# Antibody variants against the Tn5 transposase dimerisation domain

A tryptophan on a helix is the most distinctive residue of this site, which also spans loops near the N terminus. The target is a Tn5 transposase dimerisation domain-containing protein from Gammaproteobacteria, and the binder is an antibody Fv. All structures were modeled, so every binding effect is a prediction rather than a measurement.

Target: MLARECPDASCHIVFTEEEWKVAYMMAHHKKPPNKPIPLSKMLNLIAQFGGYLNRKNDGEPGPTAIWIGLQRLRNFIKAKNVYDGISI

Starting design: VH: EVKLVESGGDLVKPGGSLKLSCAASGFTFSKYSMSWVRQTPDKRLEWVATITDGGSYTYYPDSVKGRFTISRDNAKNTLYLQIDSLKSEDTAIYFCARGESLSGMEYWGQGTSVTVSS VL: DIVMTQSPATLSVTPGDRVSLSCRASQTGYNLLHWYQQKSHESPRLLIKFVSILQSGIPSRFSGSGSGSDFTLSINSVEPEDVGVYYCQNFYGNTLTFGGGTKLEIK

This is the structural model for those sequences.
């Protein structure tokens, strides 16, 4: 399965900077890199927020896991923005 | 409510130039990627440009690359499309669209009509 | 580049019919397939995202399915207001590509 894991595509083509950086921070608990991560990696992280287990034999994440993960990502971003708005 | 209003469509001659505008309201414009999609007279939809929320990255299909320039002014909540070296195949209704991330293009304007005729 | 092929080009139906519209991708992409409806003299409207997720406000008679390169939009009981053109859209190689559309009409 090569098409769903295209390593030369960057996630910033379909994700905002805020989206991929918040996803990275929530997944890894680390400062995000300055350059966008690959799209396939980003979709995998999103799906994991949606319940995809990323086990050895699970194959590619399905659309339902990606969609649930995106709703959760939106909530993470909303919470961050509320917190940042109060602090500024 | 989210609103997108396109303007600047006109009748132009081949080789000419045109700049389209899209006024956005009802959302925080600077937080969203924006796209232009055109509909040709045969009713086909063609994506022609996307710009990221901060404007740092732009994307085009090969068919318009080098002739089309998408830009945005986040202070004015306005999206632009500069079209140079106009060709007859650029005749279309041009829609401004906002999508959330991977959700597709959730909000569309009414479109502005561009006709390229000699 | 990816080609999105929709069939049939035109579908003539009676209200109440169950119908299926086909969308086929020439390449397996990221499964970021969306469906749009465009009624006469209107802008396109997002119906279904991520193959199968109904957009808010869209009637439950619409559903989507498929995977890989073959996708289907289903309407389980067509209503007269469903007349219009239906487009699928996919993403591959930094390019967003629409299908040619399926026109749904009432006979």
């Amino acid at each position: 399965m090569l098409a769903r894991e295209c390593p030369d595509a960057s996630c910033h083509i379909v994700f905002t900077e805020e989206e991929w950086k918040v996803a990275y921070m929530m997944a890894h608990h680390k400062k995000p890199p300055n350059k966008p991560i690959p799209l396939s990696k980003m979709l995998n992280l999103i799906a994991q927020f949606g319940g995809y287990l990323n086990r050895k034999n699970d194959g590619e994440p399905g659309p339902t896991a990606i969609w649930i993960g995106l709703q959760r990502l939106r909530n993470f971003i909303k919470a961050k923005n509320v917190y940042d708005g109060i602090s500024i | 409510e989210v609103k997108l209003v396109e303007s600047g469509g006109d009748l132009v001659k081949p080789g000419g130039s045109l700049k389209l505008s899209c006024a956005a309201s009802g959302f925080t414009f600077s937080k969203y990627s924006m796209s232009w999609v055109r509909q040709t007279p045969d009713k086909r939809l063609e994506w022609v440009a996307t710009i990221t929320d901060g404007g740092s990255y732009t994307y085009y299909p090969d068919s318009v690359k080098g002739r089309f320039t998408i830009s945005r002014d986040n202070a004015k909540n306005t999206l632009y499309l500069q079209i140079d070296s106009l060709k007859s195949e650029d005749t279309a209704i041009y829609f401004c669209a906002r999508g959330e991330s991977l959700s597709g293009m959730e909000y569309w304007g009414q479109g502005t009509s561009v006709t390229v005729s000699s | 580049d990816i080609v999105m092929t929709q069939s049939p080009a035109t579908l003539s139906v009676t209200p109440g019919d169950r119908v299926s519209l086909s969308c086929r991708a020439s390449q397996t992409g990221y499964n970021l397939l969306h469906w749009y409806q465009q009624k006469s003299h209107e802008s396109p409207r997002l119906l279904i995202k991520f193959v199968s997720i109904l957009q808010s406000g869209i009637p439950s008679r619409f559903s989507g399915s498929g995977s890989g390169s073959d996708f289907t939009l289903s309407i389980n009981s067509v209503e007269p207001e469903d007349v219009g053109v239906y487009y699928c859209q996919n993403f591959y190689g930094n390019t967003l590509t629409f299908g040619g559309g399926t026109k749904l009409e009432i006979k």

Numbering is sequential along each chain. Each variant was built on, and compared with, the best design so far.

## 1. Heavy-chain S101D + L102F

These CDR-H3 positions had no assignable contacts, because the starting design could not be placed reliably on the target. The predicted effect on binding was unfavorable. Placement remained uncertain, leaving no structural explanation.

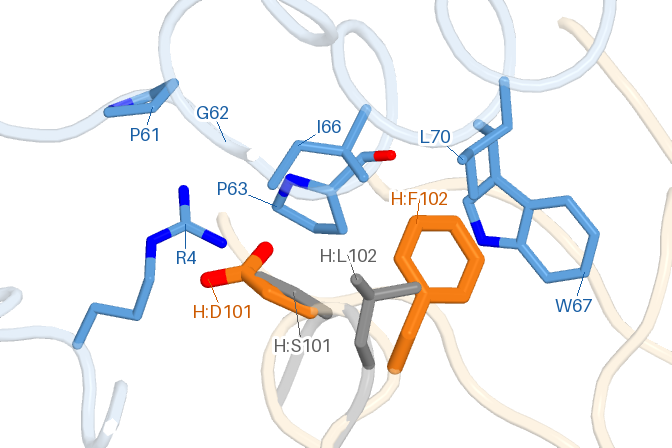
Heavy-chain S101D + L102F near target Pro63, Trp67 and Leu70, with the old binder laid onto the new pose (old side chains gray, new orange, target blue). Throughout, dashed lines are the polar contacts of just the one model drawn; the text counts only contacts that most of the models share.

## 2. Light-chain K49Y + N94T

Framework Lys49 and CDR-L3 Asn94 likewise had no known partners. The variant was expected to be less able to bind. Its orientation was also unresolved, and the starting design was kept.

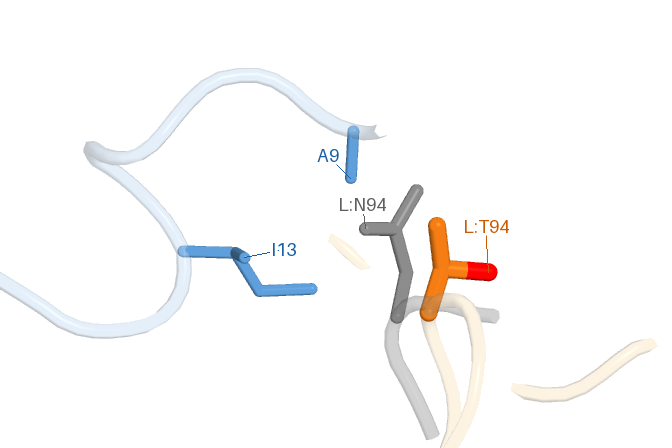
Light-chain N94T with target Ala9 and Ile13.

## 3. Light-chain Q27I + Y92F

Both mutations removed polar groups with no established contacts, in CDR-L1 and CDR-L3. Introducing them increased predicted affinity, and both were carried forward. A defined complex emerged, with Ile27 against target Glu5 and Cys6, and Phe92 against Cys6. Nonpolar side chains probably suited this cysteine's surroundings, although neither mutation was tested alone.

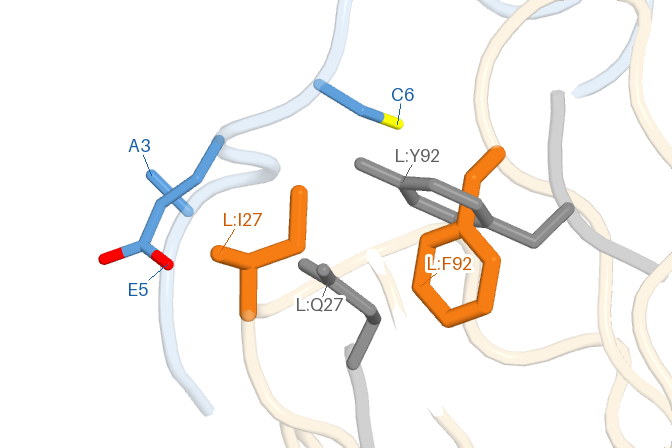
Light-chain Q27I + Y92F with target Ala3, Glu5 and Cys6.

## 4. Light-chain F92Y + N94Y

In CDR-L3, Phe92 touched target Cys6, while Asn94 lay against Ala9 and hydrogen-bonded to the Ser10 backbone. The modeled effect on binding was unfavorable. The complex became ill-defined, possibly through the restored hydroxyl at 92 or the loss of asparagine's hydrogen bond.

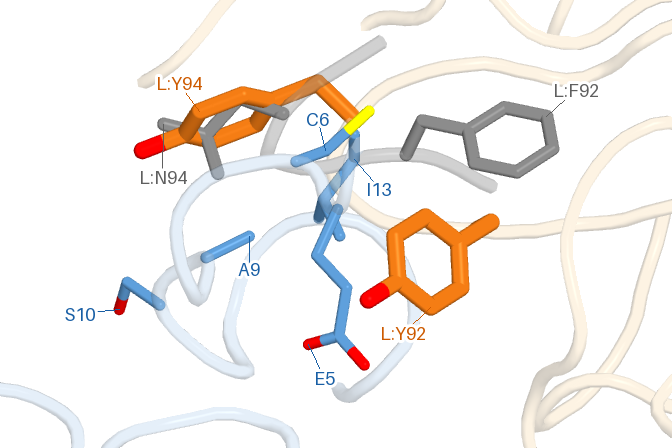
Light-chain F92Y + N94Y with target Cys6, Ala9 and Ser10.

## 5. Light-chain T28A + L32S

In CDR-L1, Thr28 ran along target Ala3 to Glu5, hydrogen-bonding to Glu5 through its backbone, and Leu32 met Leu43 and Ile66. The variant was predicted to bind less well. No dependable orientation remained, perhaps because the smaller side chains gave up nonpolar packing.

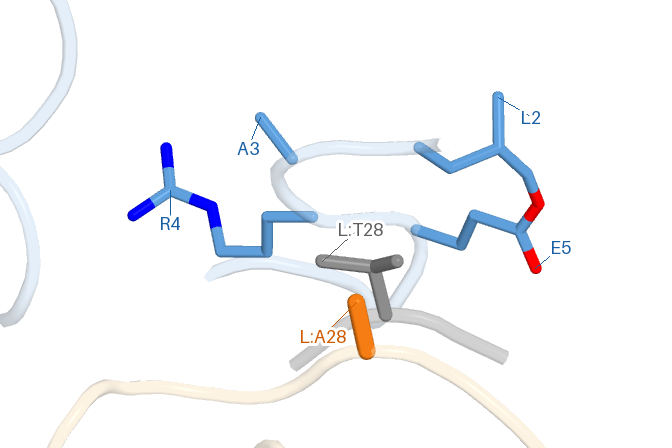
Light-chain T28A with target Leu2 to Glu5.

## 6. Heavy-chain Y57L + light-chain G29L

CDR-H2 Tyr57 rested on target His12 and Pro36, and CDR-L1 Gly29 grazed Arg4 and Cys6. The pair sharply decreased computed affinity. The binder could no longer be placed, which might reflect the missing ring or crowding at the former glycine.

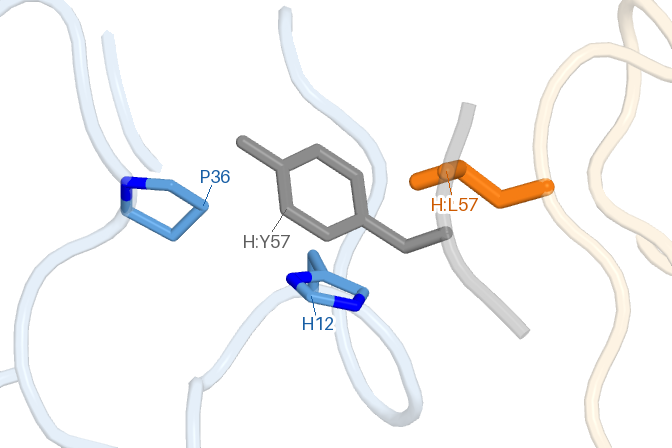
Heavy-chain Y57L with target His12 and Pro36.

## 7. Heavy-chain D53Q + light-chain L32M

CDR-H2 Asp53 contacted target Thr16, and Leu32 met Leu43 and Ile66. The predicted effect was strongly unfavorable. No reliable complex formed, so the contacts could not explain why such modest changes cost so much.

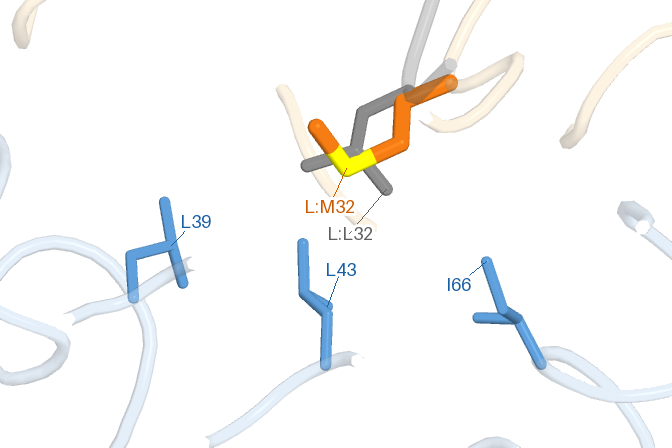
Light-chain L32M with target Leu39, Leu43 and Ile66.

## 8. Heavy-chain Y57R + light-chain F92L

Both mutations removed aromatic rings: Tyr57 from target His12 and Pro36, and Phe92 from Cys6. The variant was expected to be much less able to bind. Its placement was uncertain, and the flat rings may have offered packing that the replacements could not.

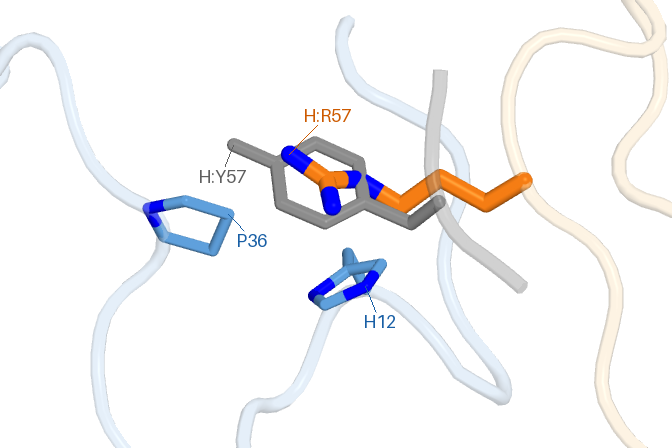
Heavy-chain Y57R with target His12 and Pro36.

## 9. Light-chain G29T + F91S + G93A

Gly29 skimmed target Arg4 and Cys6. In CDR-L3, Phe91 touched Val14, and Gly93 shared a backbone hydrogen bond with Pro7. These mutations greatly decreased predicted affinity. The orientation was lost, conceivably because the loops needed glycine's flexibility or a nonpolar residue at 91.

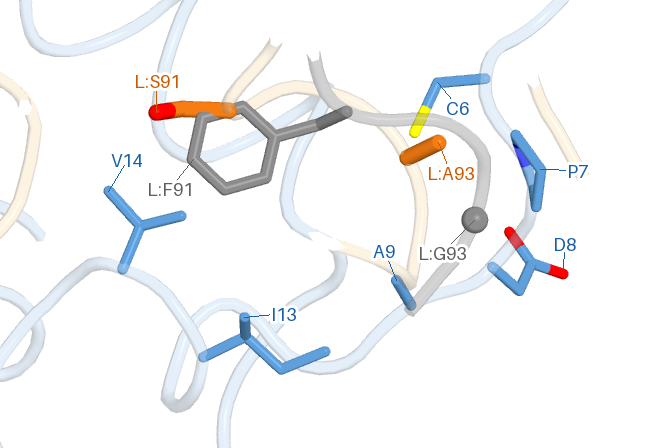
Light-chain F91S + G93A with target Pro7, Ile13 and Val14.

## 10. Light-chain Y30G + F50G

CDR-L1 Tyr30 contacted target Arg4, Leu39 and Leu43 and hydrogen-bonded to Asp8 and the Ala9 backbone. CDR-L2 Phe50 lay on Trp67 and Leu70. The computed effect was unfavorable. The complex was unresolved, plausibly because two well-connected side chains had been removed.

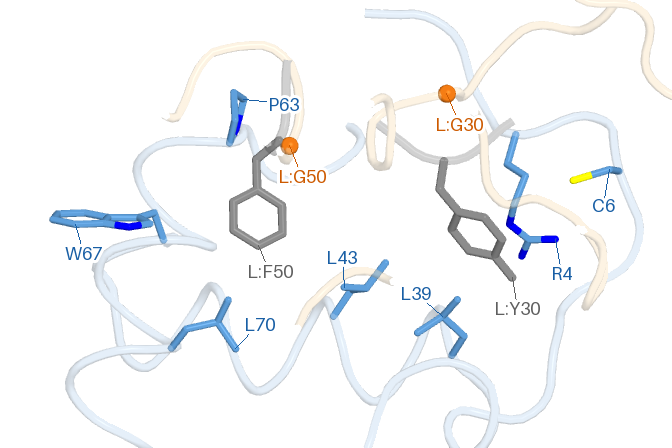
Light-chain Y30G + F50G laid onto the earlier design's pose, with target Arg4, Leu39, Leu43, Trp67 and Leu70.

## 11. Heavy-chain S33L + light-chain F50L + I53N

CDR-H1 Ser33 had no stable partner. In CDR-L2, Phe50 and Ile53 touched target Trp67, and Phe50 also reached Leu70. The variant was predicted to bind much better and became the best design so far. Leu33 now covered target Val14, Phe15 and Thr16, while Leu50 and Asn53 touched only Trp67. Filling a largely hydrophobic patch from position 33 was a plausible cause, but that mutation was not isolated.

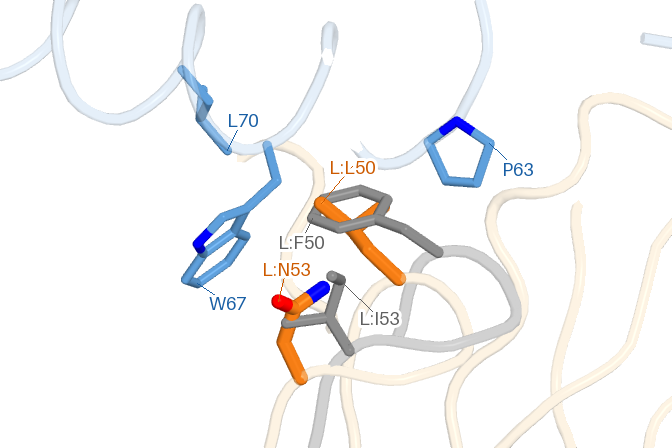
Light-chain F50L + I53N with target Pro63, Trp67 and Leu70.

## 12. Light-chain N53F + F91L

Asn53 touched target Trp67, and Phe91 contacted Ile13 and Val14. The pair increased modeled affinity and was carried forward. Phe53 spread across target Pro63, Thr64 and Trp67, while Leu91 kept only Ile13. Heavy-chain Leu102 gained a backbone hydrogen bond with Val14, and heavy-chain Leu33 lost Thr16. Broader aromatic packing, or room for CDR-H3 to settle, may have helped.

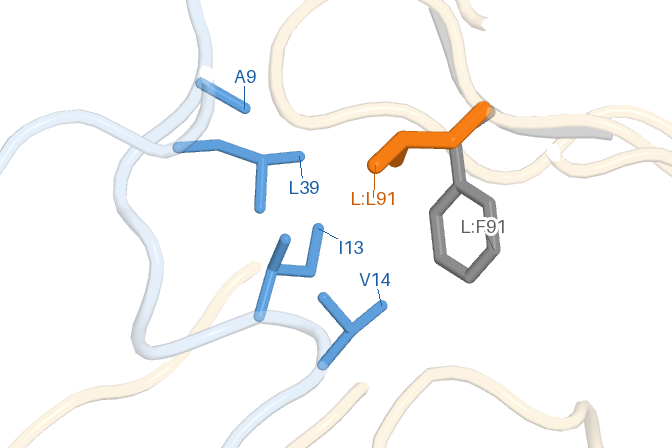
Light-chain F91L with target Ala9, Ile13, Val14 and Leu39.

## 13. Heavy-chain D53Y + Y57W

Asp53 touched target Thr16 and hydrogen-bonded to the Glu17 backbone, despite the nearby like charge. Tyr57 rested on His12 and Pro36. The predicted effect was strongly unfavorable. Tyr53 merely lay against Glu17, Trp57 kept the old partners, and heavy-chain Tyr59 lost its hydrogen bond to Ser10. The lost hydrogen bonds seemingly outweighed any relief of repulsion.

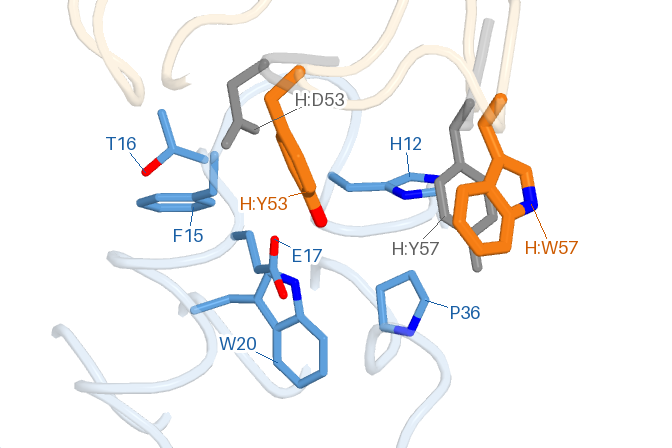
Heavy-chain D53Y + Y57W with target His12, Thr16, Glu17 and Pro36.

## 14. Heavy-chain L33I + light-chain T28V

Leu33 covered target Val14 and Phe15, while Thr28 touched Leu2 and Glu5. The variant was expected to bind about equally well and was not kept. Ile33 added Thr16, and Val28 added Ala3 while preserving the hydrogen bonds to Glu5. Those bonds used the binder's backbone, which probably made threonine's hydroxyl dispensable.

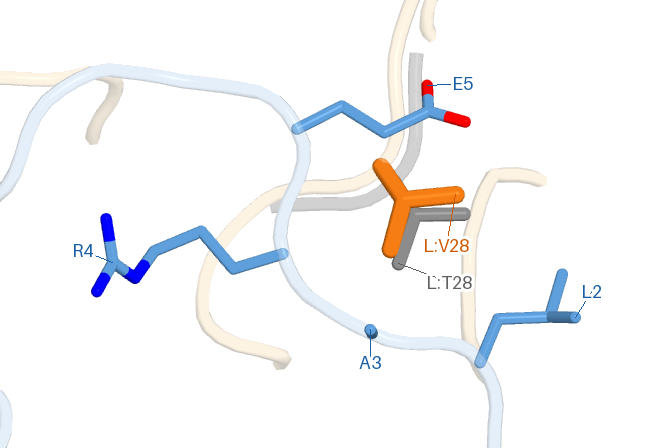
Light-chain T28V with target Leu2 to Glu5.

## 15. Heavy-chain S101Y + L102M + light-chain N31K

Ser101 hydrogen-bonded to target Glu19, Leu102 sat among Val14, Phe15, Leu43 and Leu70, and CDR-L1 Asn31 touched Met1. These mutations markedly decreased computed affinity. Tyr101 and Met102 preserved the old contacts, but Lys31 moved to Pro63. Light-chain Thr28 lost a hydrogen bond to Glu5, light-chain Tyr30 lost Arg4, and heavy-chain Tyr57 lost Pro36. A loosened hold on the target's N terminus may have contributed.

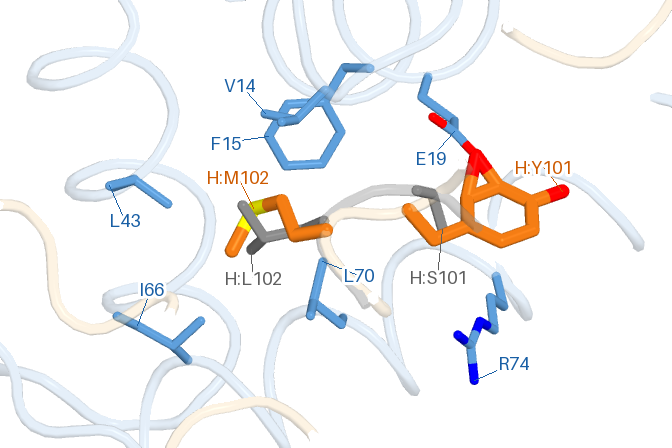
Heavy-chain S101Y + L102M with target Val14, Phe15, Glu19, Leu43 and Leu70.

## 16. Heavy-chain Y57G + S101T + light-chain G93L

Tyr57 rested on target His12 and Pro36, Ser101 hydrogen-bonded to Glu19, and Gly93 to the Pro7 backbone. The modeled effect was strongly unfavorable. Gly57 only brushed His12, Thr101 grazed Leu70 and Arg74, and Leu93 touched Pro7, with both hydrogen bonds gone. Light-chain Ile27 left Glu5 and Cys6, and light-chain Thr28 lost a bond to Glu5. These losses apparently outweighed new packing by heavy-chain Leu33.

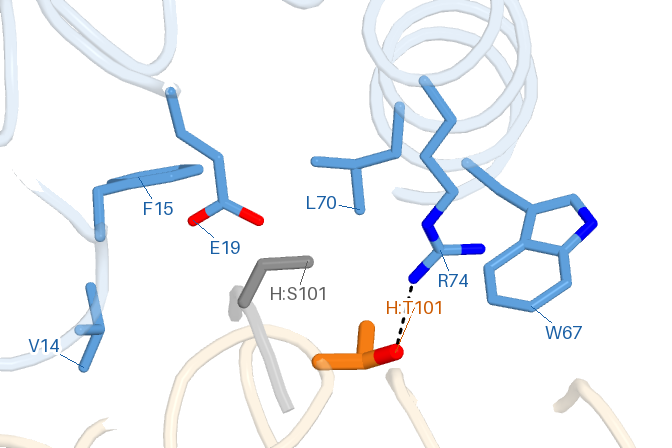
Heavy-chain S101T with target Glu19, Leu70 and Arg74.

## 17. Heavy-chain Y57M + light-chain N94F

Tyr57 lay on target His12 and Pro36, while Asn94 touched Ala9 and hydrogen-bonded to the Ser10 backbone. The variant was predicted to bind less well. Met57 scarcely reached His12, and Phe94 met Ala9 and Ser10 without a hydrogen bond. Heavy-chain Tyr59 and Leu102 also lost their bonds to Ser10 and Val14, which extra packing elsewhere probably could not offset.

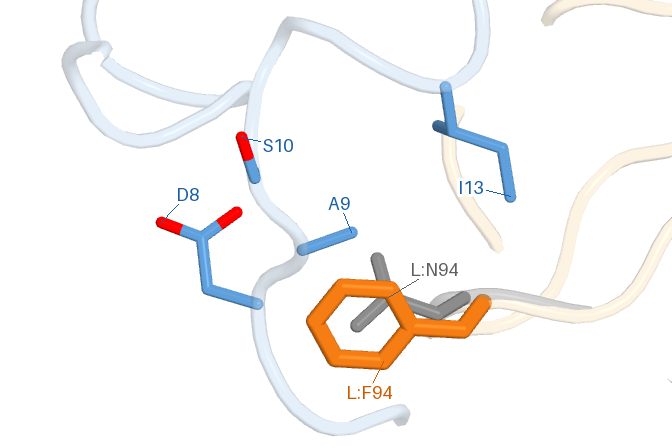
Light-chain N94F with target Asp8, Ala9, Ser10 and Ile13.

## What the predictions favored

Variant 12 was the best overall, with a confidently modeled interface and far better predicted binding than the start. It carried heavy-chain S33L and light-chain Q27I + F50L + I53F + F91L + Y92F.

Final design: VH: EVKLVESGGDLVKPGGSLKLSCAASGFTFSKYLMSWVRQTPDKRLEWVATITDGGSYTYYPDSVKGRFTISRDNAKNTLYLQIDSLKSEDTAIYFCARGESLSGMEYWGQGTSVTVSS VL: DIVMTQSPATLSVTPGDRVSLSCRASITGYNLLHWYQQKSHESPRLLIKLVSFLQSGIPSRFSGSGSGSDFTLSINSVEPEDVGVYYCQNLFGNTLTFGGGTKLEIK

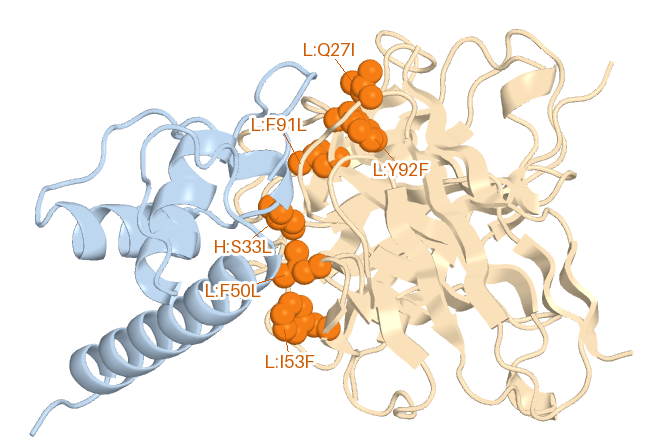
The final complex, with the target pale blue, the binder pale orange and side chains differing from the start as orange spheres.

The predictions favored nonpolar side chains on three target patches. Light-chain Ile27 and Phe92 covered Cys6. Heavy-chain Leu102 and leucine or isoleucine at heavy-chain 33 covered Val14 and Phe15, with light-chain Leu91 on neighboring Ile13. Light-chain Leu50 and Phe53 covered Trp67.

Hydrogen bonds surrounded these patches. Light-chain Tyr30 engaged target Asp8 and Ala9, light-chain Asn94 and heavy-chain Tyr59 engaged Ser10, and heavy-chain Asp53 and Ser101 engaged Glu17 and Glu19. Light-chain Thr28 and Gly93 used their backbones to hold Glu5 and Pro7.

The models argued against replacing heavy-chain Tyr57, enlarging light-chain Gly29 or Gly93, and trading short hydrogen-bonding side chains for bulky rings. Because every variant combined mutations, these single-position preferences remained inferences.